Engineer: The target is a DUF6673 domain-containing protein from Lachnospiraceae, possibly just one domain: MKQIKVKILGVELESPLLNPEIAKHYEEGLLTVVKKSHQAQTCKSNSESIKMMCSSVIEFIDDVFGAGSAKRVLGDDTDLLTCLDAFEELSEIYEKQVNLLIEEKYEQVKKKAEIKDGN

The starting design is a 78-residue minibinder: EEVALDEEDREALEEIGDRMQRLVDRLEELLEEWKEERAEVDDGGDNTALNELNDRFVEGLIKILADTVEKLDEVLNQ

The two are predicted to dock like this:
Amino acid sequence: MKQIKVKILGVELESPLLNPEIAKHYEEGLLTVVKKSHQAQTCKSNSESIKMMCSSVIEFIDDVFGAGSAKRVLGDDTDLLTCLDAFEELSEIYEKQVNLLIEEKYEQVKKKAEIKDGN
Amino acid sequence: EEVALDEEDREALEEIGDRMQRLVDRLEELLEEWKEERAEVDDGGDNTALNELNDRFVEGLIKILADTVEKLDEVLNQ
């Protein structure tokens, strides 16, 4: 499968992001993190709330990039702010890939226009 | 020729766009449900800051996903 490289908190990860099963894990994972974020608001303690949110992001990273990926990005001992920073970057990974495709198309069009001018 | 996309990649991007659009729709529904829940349960503002943070977080995610769907449509229909 084609591996696509992304950086999350400065750590390079790879995943076959165009594979349908990975795309499904991404979409389901994003929804799960959002639902856990909402559920965390009703936890009886801040510690429980933080644990719930961090665990959802850890699972999301491992589901999309493979086992051990969350440990590489977040370390063995993570915190809520780091997990939220990672999640924000994770929510942007497909937008960034689409932007690259748009840039490639633009360069191809520009290259064709330059060839016609350069006769 | 718009050749960066073979048929397999095109099909994958179409499915991703469809899934993201469904996720946008679902997130919008959840956000409305949660706002209605809070309007019925006034707990003295104990959760007001967290509710606002969560709302902005979800709205930001919706925007990112919707922008992605628009960009995918641009790539797929050019």

How does it sit?

Analyst: Every structure and outcome here is computed, and none is measured in a lab. Residues are the binder's unless I call them the target's. Helix 1 runs from target L18 to H38, laying I16 and M20 against target Y94. Helix 2 follows the target from F87 to K105.

Engineer: Does E37L/T68V favour or disfavour binding?

Analyst: It is predicted to disfavour binding strongly. E37 only grazes target H38, while T68 rests against target E95. Valine removes a hydroxyl beside that acid, but the mutant has no reliable pose to show which edit matters.

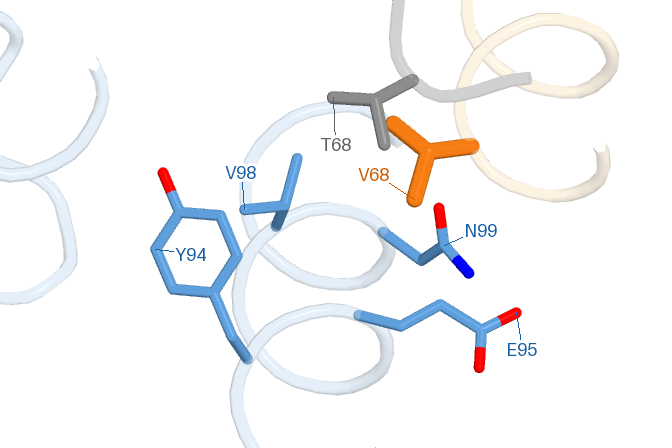
T68V near target Y94, E95 and V98, with the old side chain gray, the new one orange and target residues blue. Each close-up shows one of several predicted models, with close polar atoms joined by dashes; the text goes by what most predictions agree on, which may be fewer bonds.

Engineer: What does D6P/W34V do to binding?

Analyst: It greatly impairs predicted binding, and the complex cannot be modelled confidently. D6 has no stable contact, whereas W34 meets target V34 and hydrogen-bonds to target H38. Losing that large ring is a plausible cause.

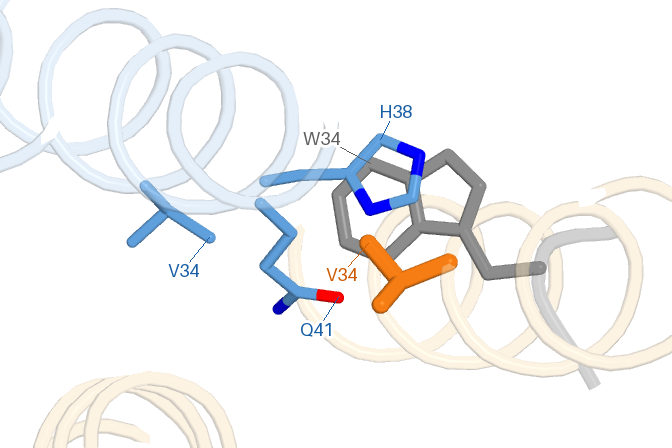
W34V beside target V34, H38 and Q41.

Engineer: What is the expected outcome of A12E/E15Y?

Analyst: Binding is expected to improve, making this the current lead. E12 keeps alanine's contact with target L18, reaches target L101 and forms a salt bridge with target K2. Position 15 moves from target P20 to L18, a suitable partner for an aromatic ring. The pose also shifts, bringing I16 and M20 onto target V98, so neither edit earns sole credit.

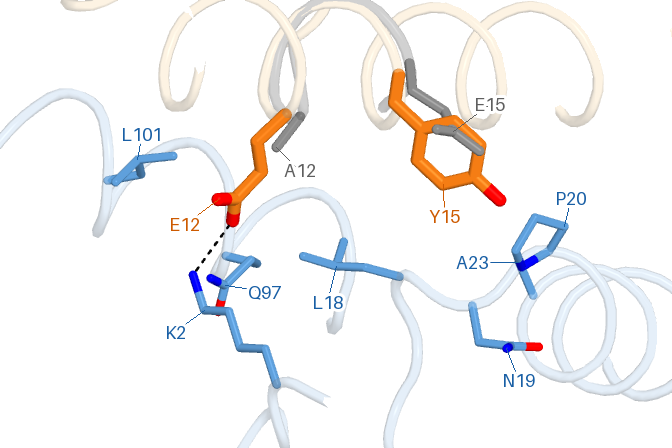
A12E/E15Y near target K2, L18, P20 and L101, with the old binder laid onto the new pose.

Engineer: Does A4E/L50F favour binding?

Analyst: It does in the prediction, and both edits carry forward. A4 hardly reaches target V109; E4 lies against it and pairs with target K112. F50 keeps leucine's contact with target Q41 and adds target A40. Charge pairing, broader packing or both may help.

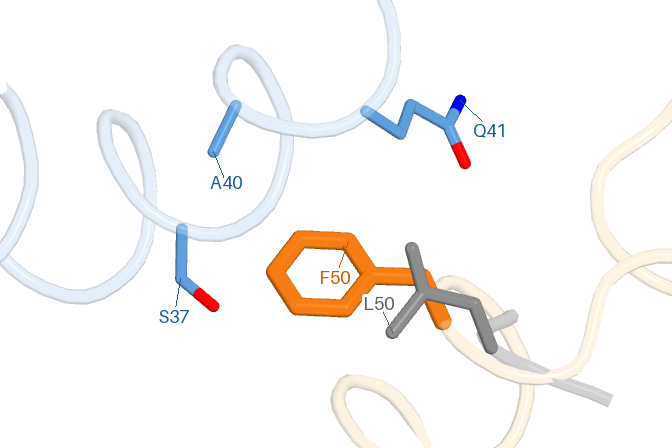
L50F beside target S37, A40 and Q41.

Engineer: How does R19H/R26E affect binding?

Analyst: It impairs modelled binding. R19's salt bridge to target E27 becomes a hydrogen bond from the mostly neutral histidine, probably a weaker attraction. Position 26 touches target L31 either way, though its reversed charge could also matter.

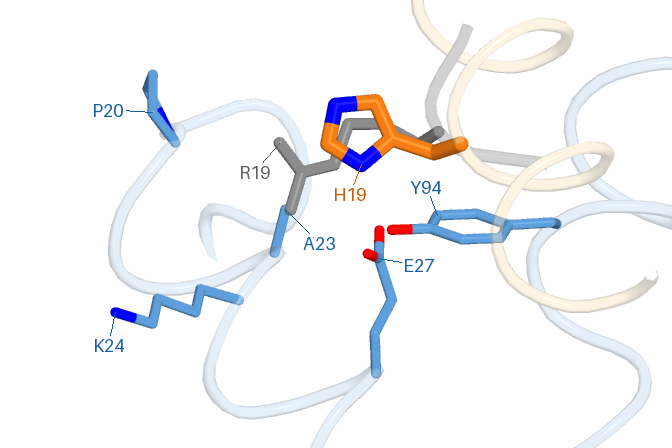
R19H near target K24, E27 and Y94.

Engineer: How should R19L/L72P compare with the current lead?

Analyst: Binding is expected to be far weaker, and no dependable pose emerges. Leucine cannot keep R19's salt bridge to target E27, and proline may disrupt helix 2 where L72 meets target V98.

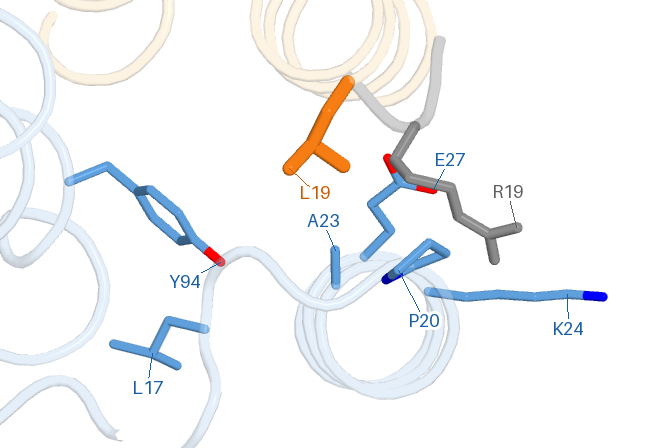
R19L near target A23, E27 and Y94.

Engineer: Does E4L/F50E favour or disfavour binding?

Analyst: Neither, by prediction, so the current lead stays. L4 loses the salt bridge to target K112 and only brushes target K105 and V109. E50 trades packing against target A40 and Q41 for a backbone hydrogen bond with the latter. The effects may cancel, or both may be small.

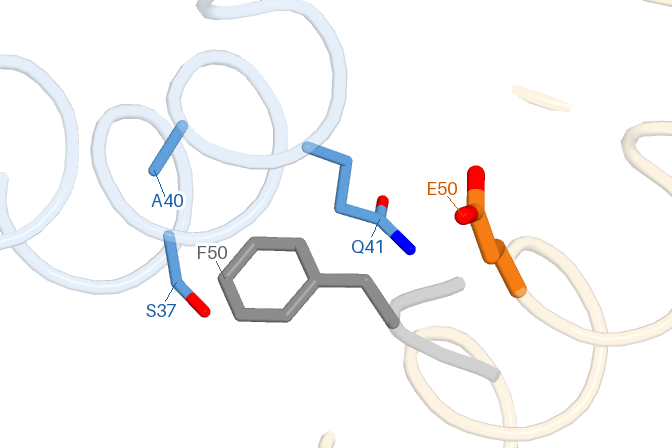
F50E beside target S37, A40 and Q41.

Engineer: What does E1I/T68N do?

Analyst: It severely impairs predicted binding and leaves the placement uncertain. E1 only skims target Y106, while T68 sits against target E95 and V98. Asparagine may fit that spot poorly despite being polar, though its effect is not isolated.

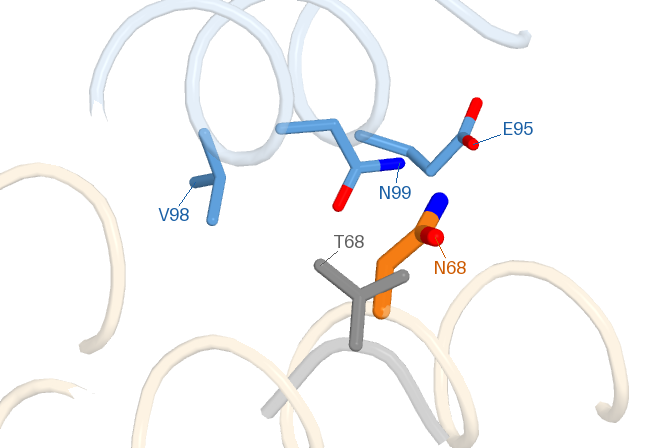
T68N near target E95, V98 and N99, with the mutant laid onto the earlier pose.

Engineer: What should we expect from E2Y/L72I?

Analyst: Improved predicted binding, so it becomes the current lead. Y2 lies against target V109, which E2 scarcely reaches, and I72 keeps leucine's contact with target V98. The added hydrophobic packing may help, although D9 leaves target L101 and M20 leaves target V98.

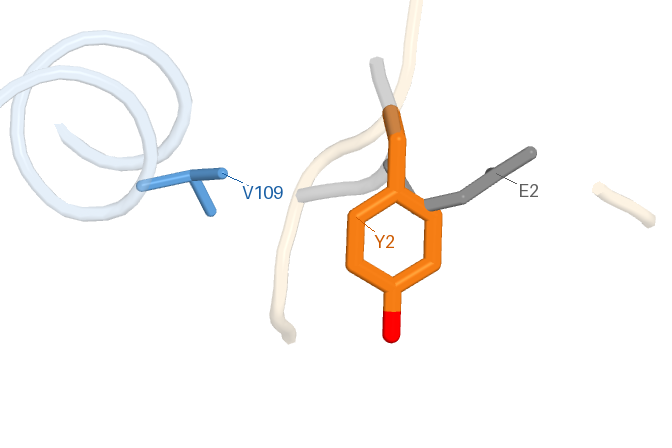
E2Y beside target V109.

Engineer: Does E4R/Y15D favour binding?

Analyst: It strongly disfavours computed binding. Position 4 loses target V109 and K112, plausibly because arginine repels the lysine. D15 gives up tyrosine's packing against target L18 and its hydrogen bond to that residue's backbone. E12's links to target K2 and Q97 also disappear.

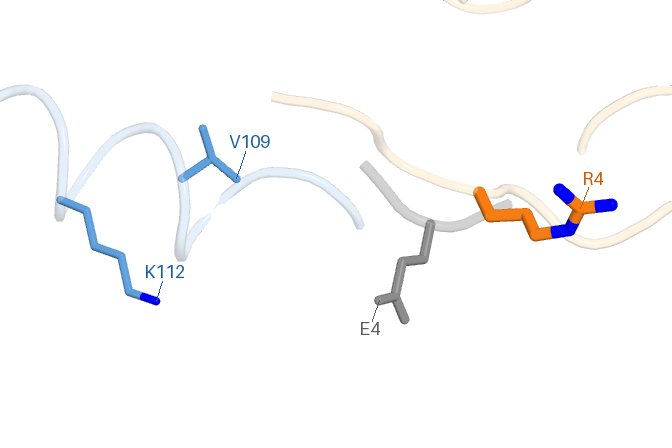
E4R near target V109 and K112.

Engineer: What does L5Y/L13Y do to binding?

Analyst: It is predicted to impair it greatly. Position 5 loses target K105, and position 13 exchanges target V98 for L18 while keeping target L101. The pose shifts and E4 parts from target K112, suggesting the bulkier rings do not fit the earlier arrangement.

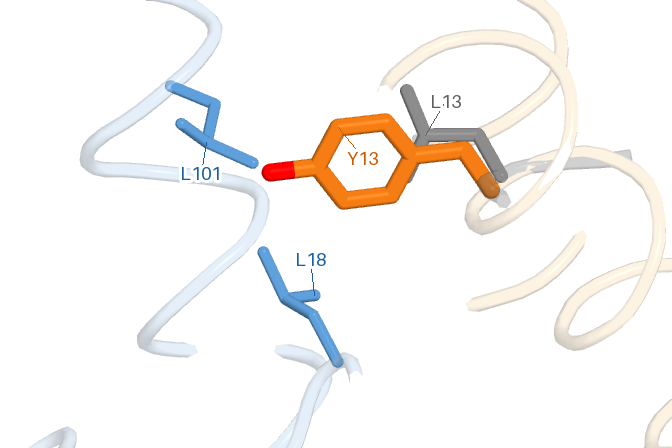
L13Y near target L18 and L101, with the old binder laid onto the new pose.

Engineer: What is the outlook for L23Y/F57M?

Analyst: Binding is expected to fall far below the current lead's. Position 23 keeps target L31 and adds target E27; position 57 keeps target F87 and adds target S37 and L84. Those gains do not explain the drop, though the accompanying shift in pose may mean a poorer overall fit.

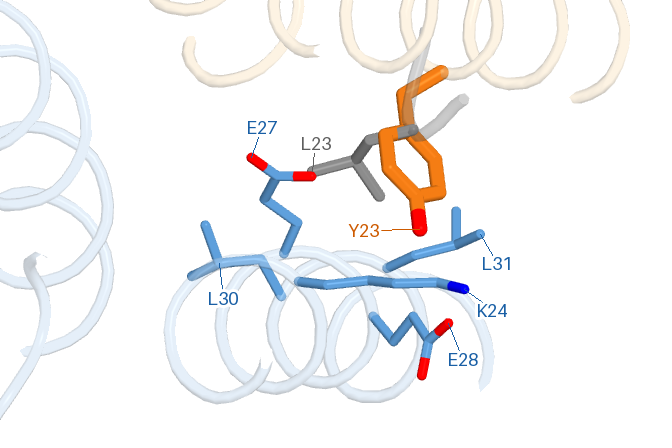
L23Y among target E27, L30 and L31.

Engineer: Does L27Y/L61F favour or disfavour binding?

Analyst: It heavily disfavours predicted binding, with no trustworthy pose. L27 sits against target L31 and L61 against target S91. Aromatic rings may overcrowd one or both sites.

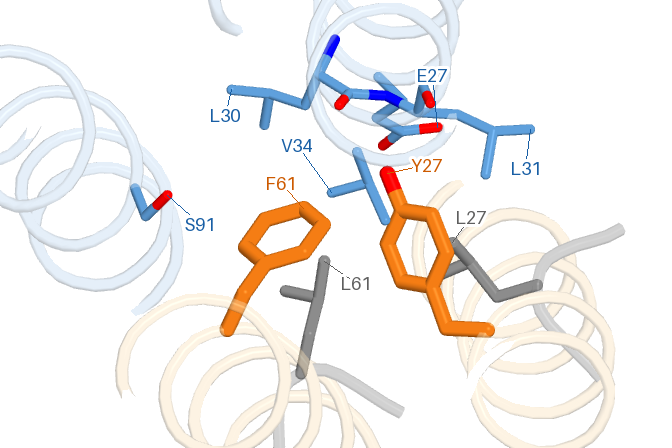
L27Y/L61F near target L30, L31, V34 and S91.

Engineer: How does N54E/D67R affect binding?

Analyst: It enhances modelled binding and becomes the current lead. N54 hydrogen-bonds to target S37, whereas the longer E54 bonds to target H38 and Q41. D67 has no lasting contact, but R67 forms a salt bridge with target E95. Either gain could outweigh the loss of R19's packing and Y15's hydrogen bond.

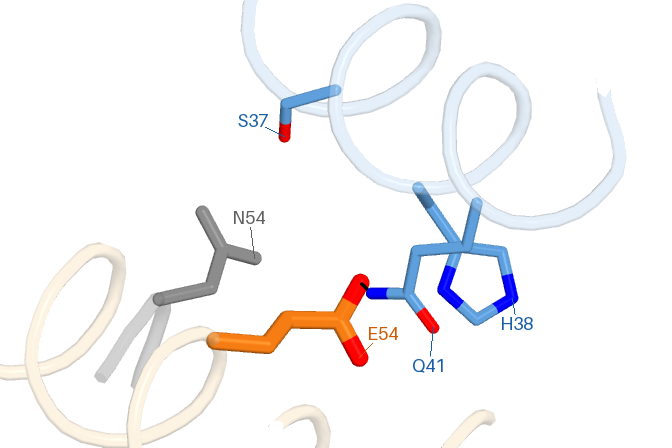
N54E beside target S37, H38 and Q41.

Engineer: How should W34A/N51A fare against the current lead?

Analyst: Predicted binding is much weaker. W34 spans target V34, K35 and H38, but alanine reaches only the histidine. Position 51 just grazes target Q41 before and after, so the missing ring is the likelier cause.

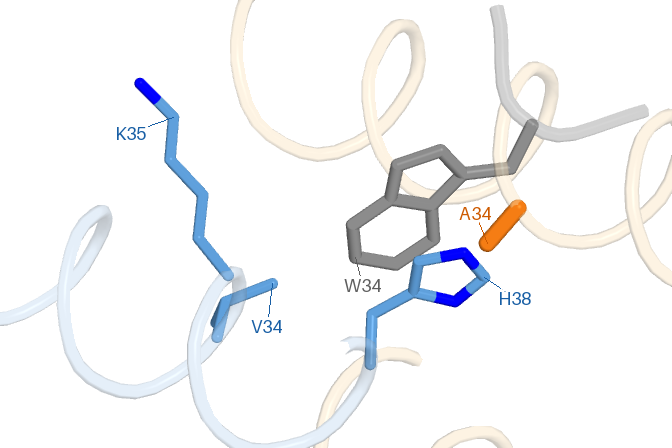
W34A beside target V34, K35 and H38.

Engineer: Does V41R/T68I favour binding?

Analyst: It is computed to disfavour binding strongly. Position 41 makes no stable contact either way. I68 keeps target E95 and adds target Y94, while L23 loses target Y26 and L27 loses target L30. With the valine and asparagine mutants, this suggests threonine's shape and hydroxyl both matter, though each came with a second edit.

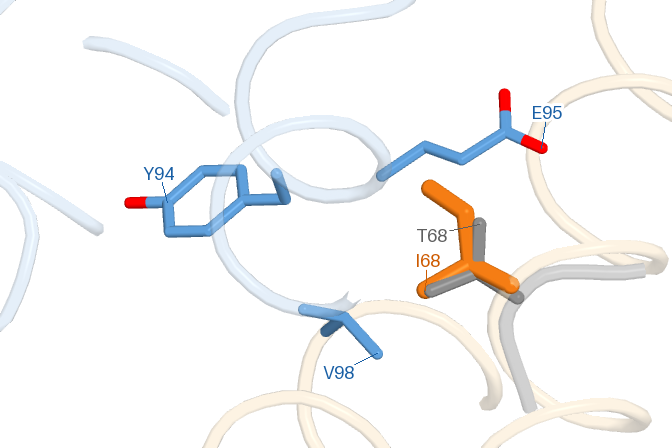
T68I near target Y94, E95 and V98.

Engineer: What does E12P/K71E do?

Analyst: It impairs predicted binding. P12 keeps target L18 but loses target K2, Q97 and L101, and may strain helix 1. K71 hydrogen-bonds to target N99 and touches target I102; E71 instead puts a negative charge near target E95.

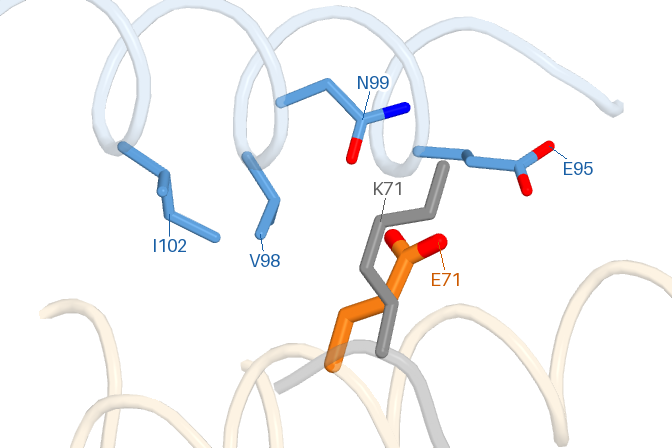
K71E near target E95, N99 and I102.

Engineer: Which design is best overall?

Analyst: The one carrying E2Y/A4E/A12E/E15Y/L50F/N54E/D67R/L72I, with a confidently modelled interface and far better predicted binding than the start: EYVELDEEDREELEYIGDRMQRLVDRLEELLEEWKEERAEVDDGGDNTAFNELEDRFVEGLIKILARTVEKIDEVLNQ

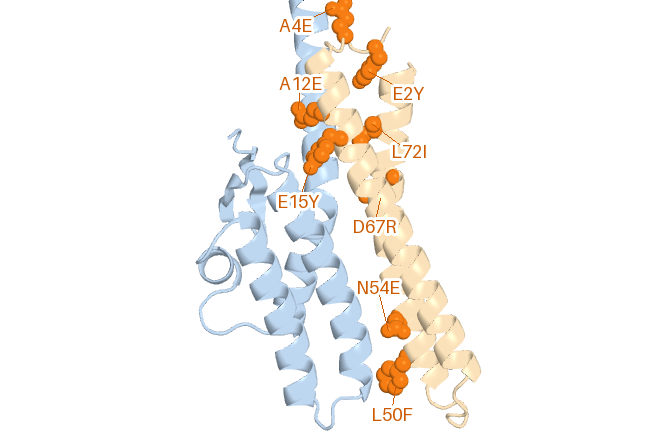
The whole final complex, with the target pale blue, the binder pale orange and side chains that differ from the start as orange spheres.

Engineer: What does this target want from a binder?

Analyst: The predictions favour a closely fitted hydrophobic core, although paired edits make individual roles inferences. L13, Y15 and I16 cover the patch around target L18 and V98, with I72 alongside. L23 and L27 meet target L31, and F57 and L61 meet target F87. Position 34 appears to need a large ring beside target H38, and position 68 a threonine.

Around that core they favour complementary polar groups: acids at 4 and 12 for target K112 and K2, arginines at 19 and 67 for target E27 and E95, E54 for target H38 and Q41, and K71 for target N99. They argue against swapping core leucines for aromatics, shrinking W34, putting proline in the helices, and placing like charges beside target K112 or E95.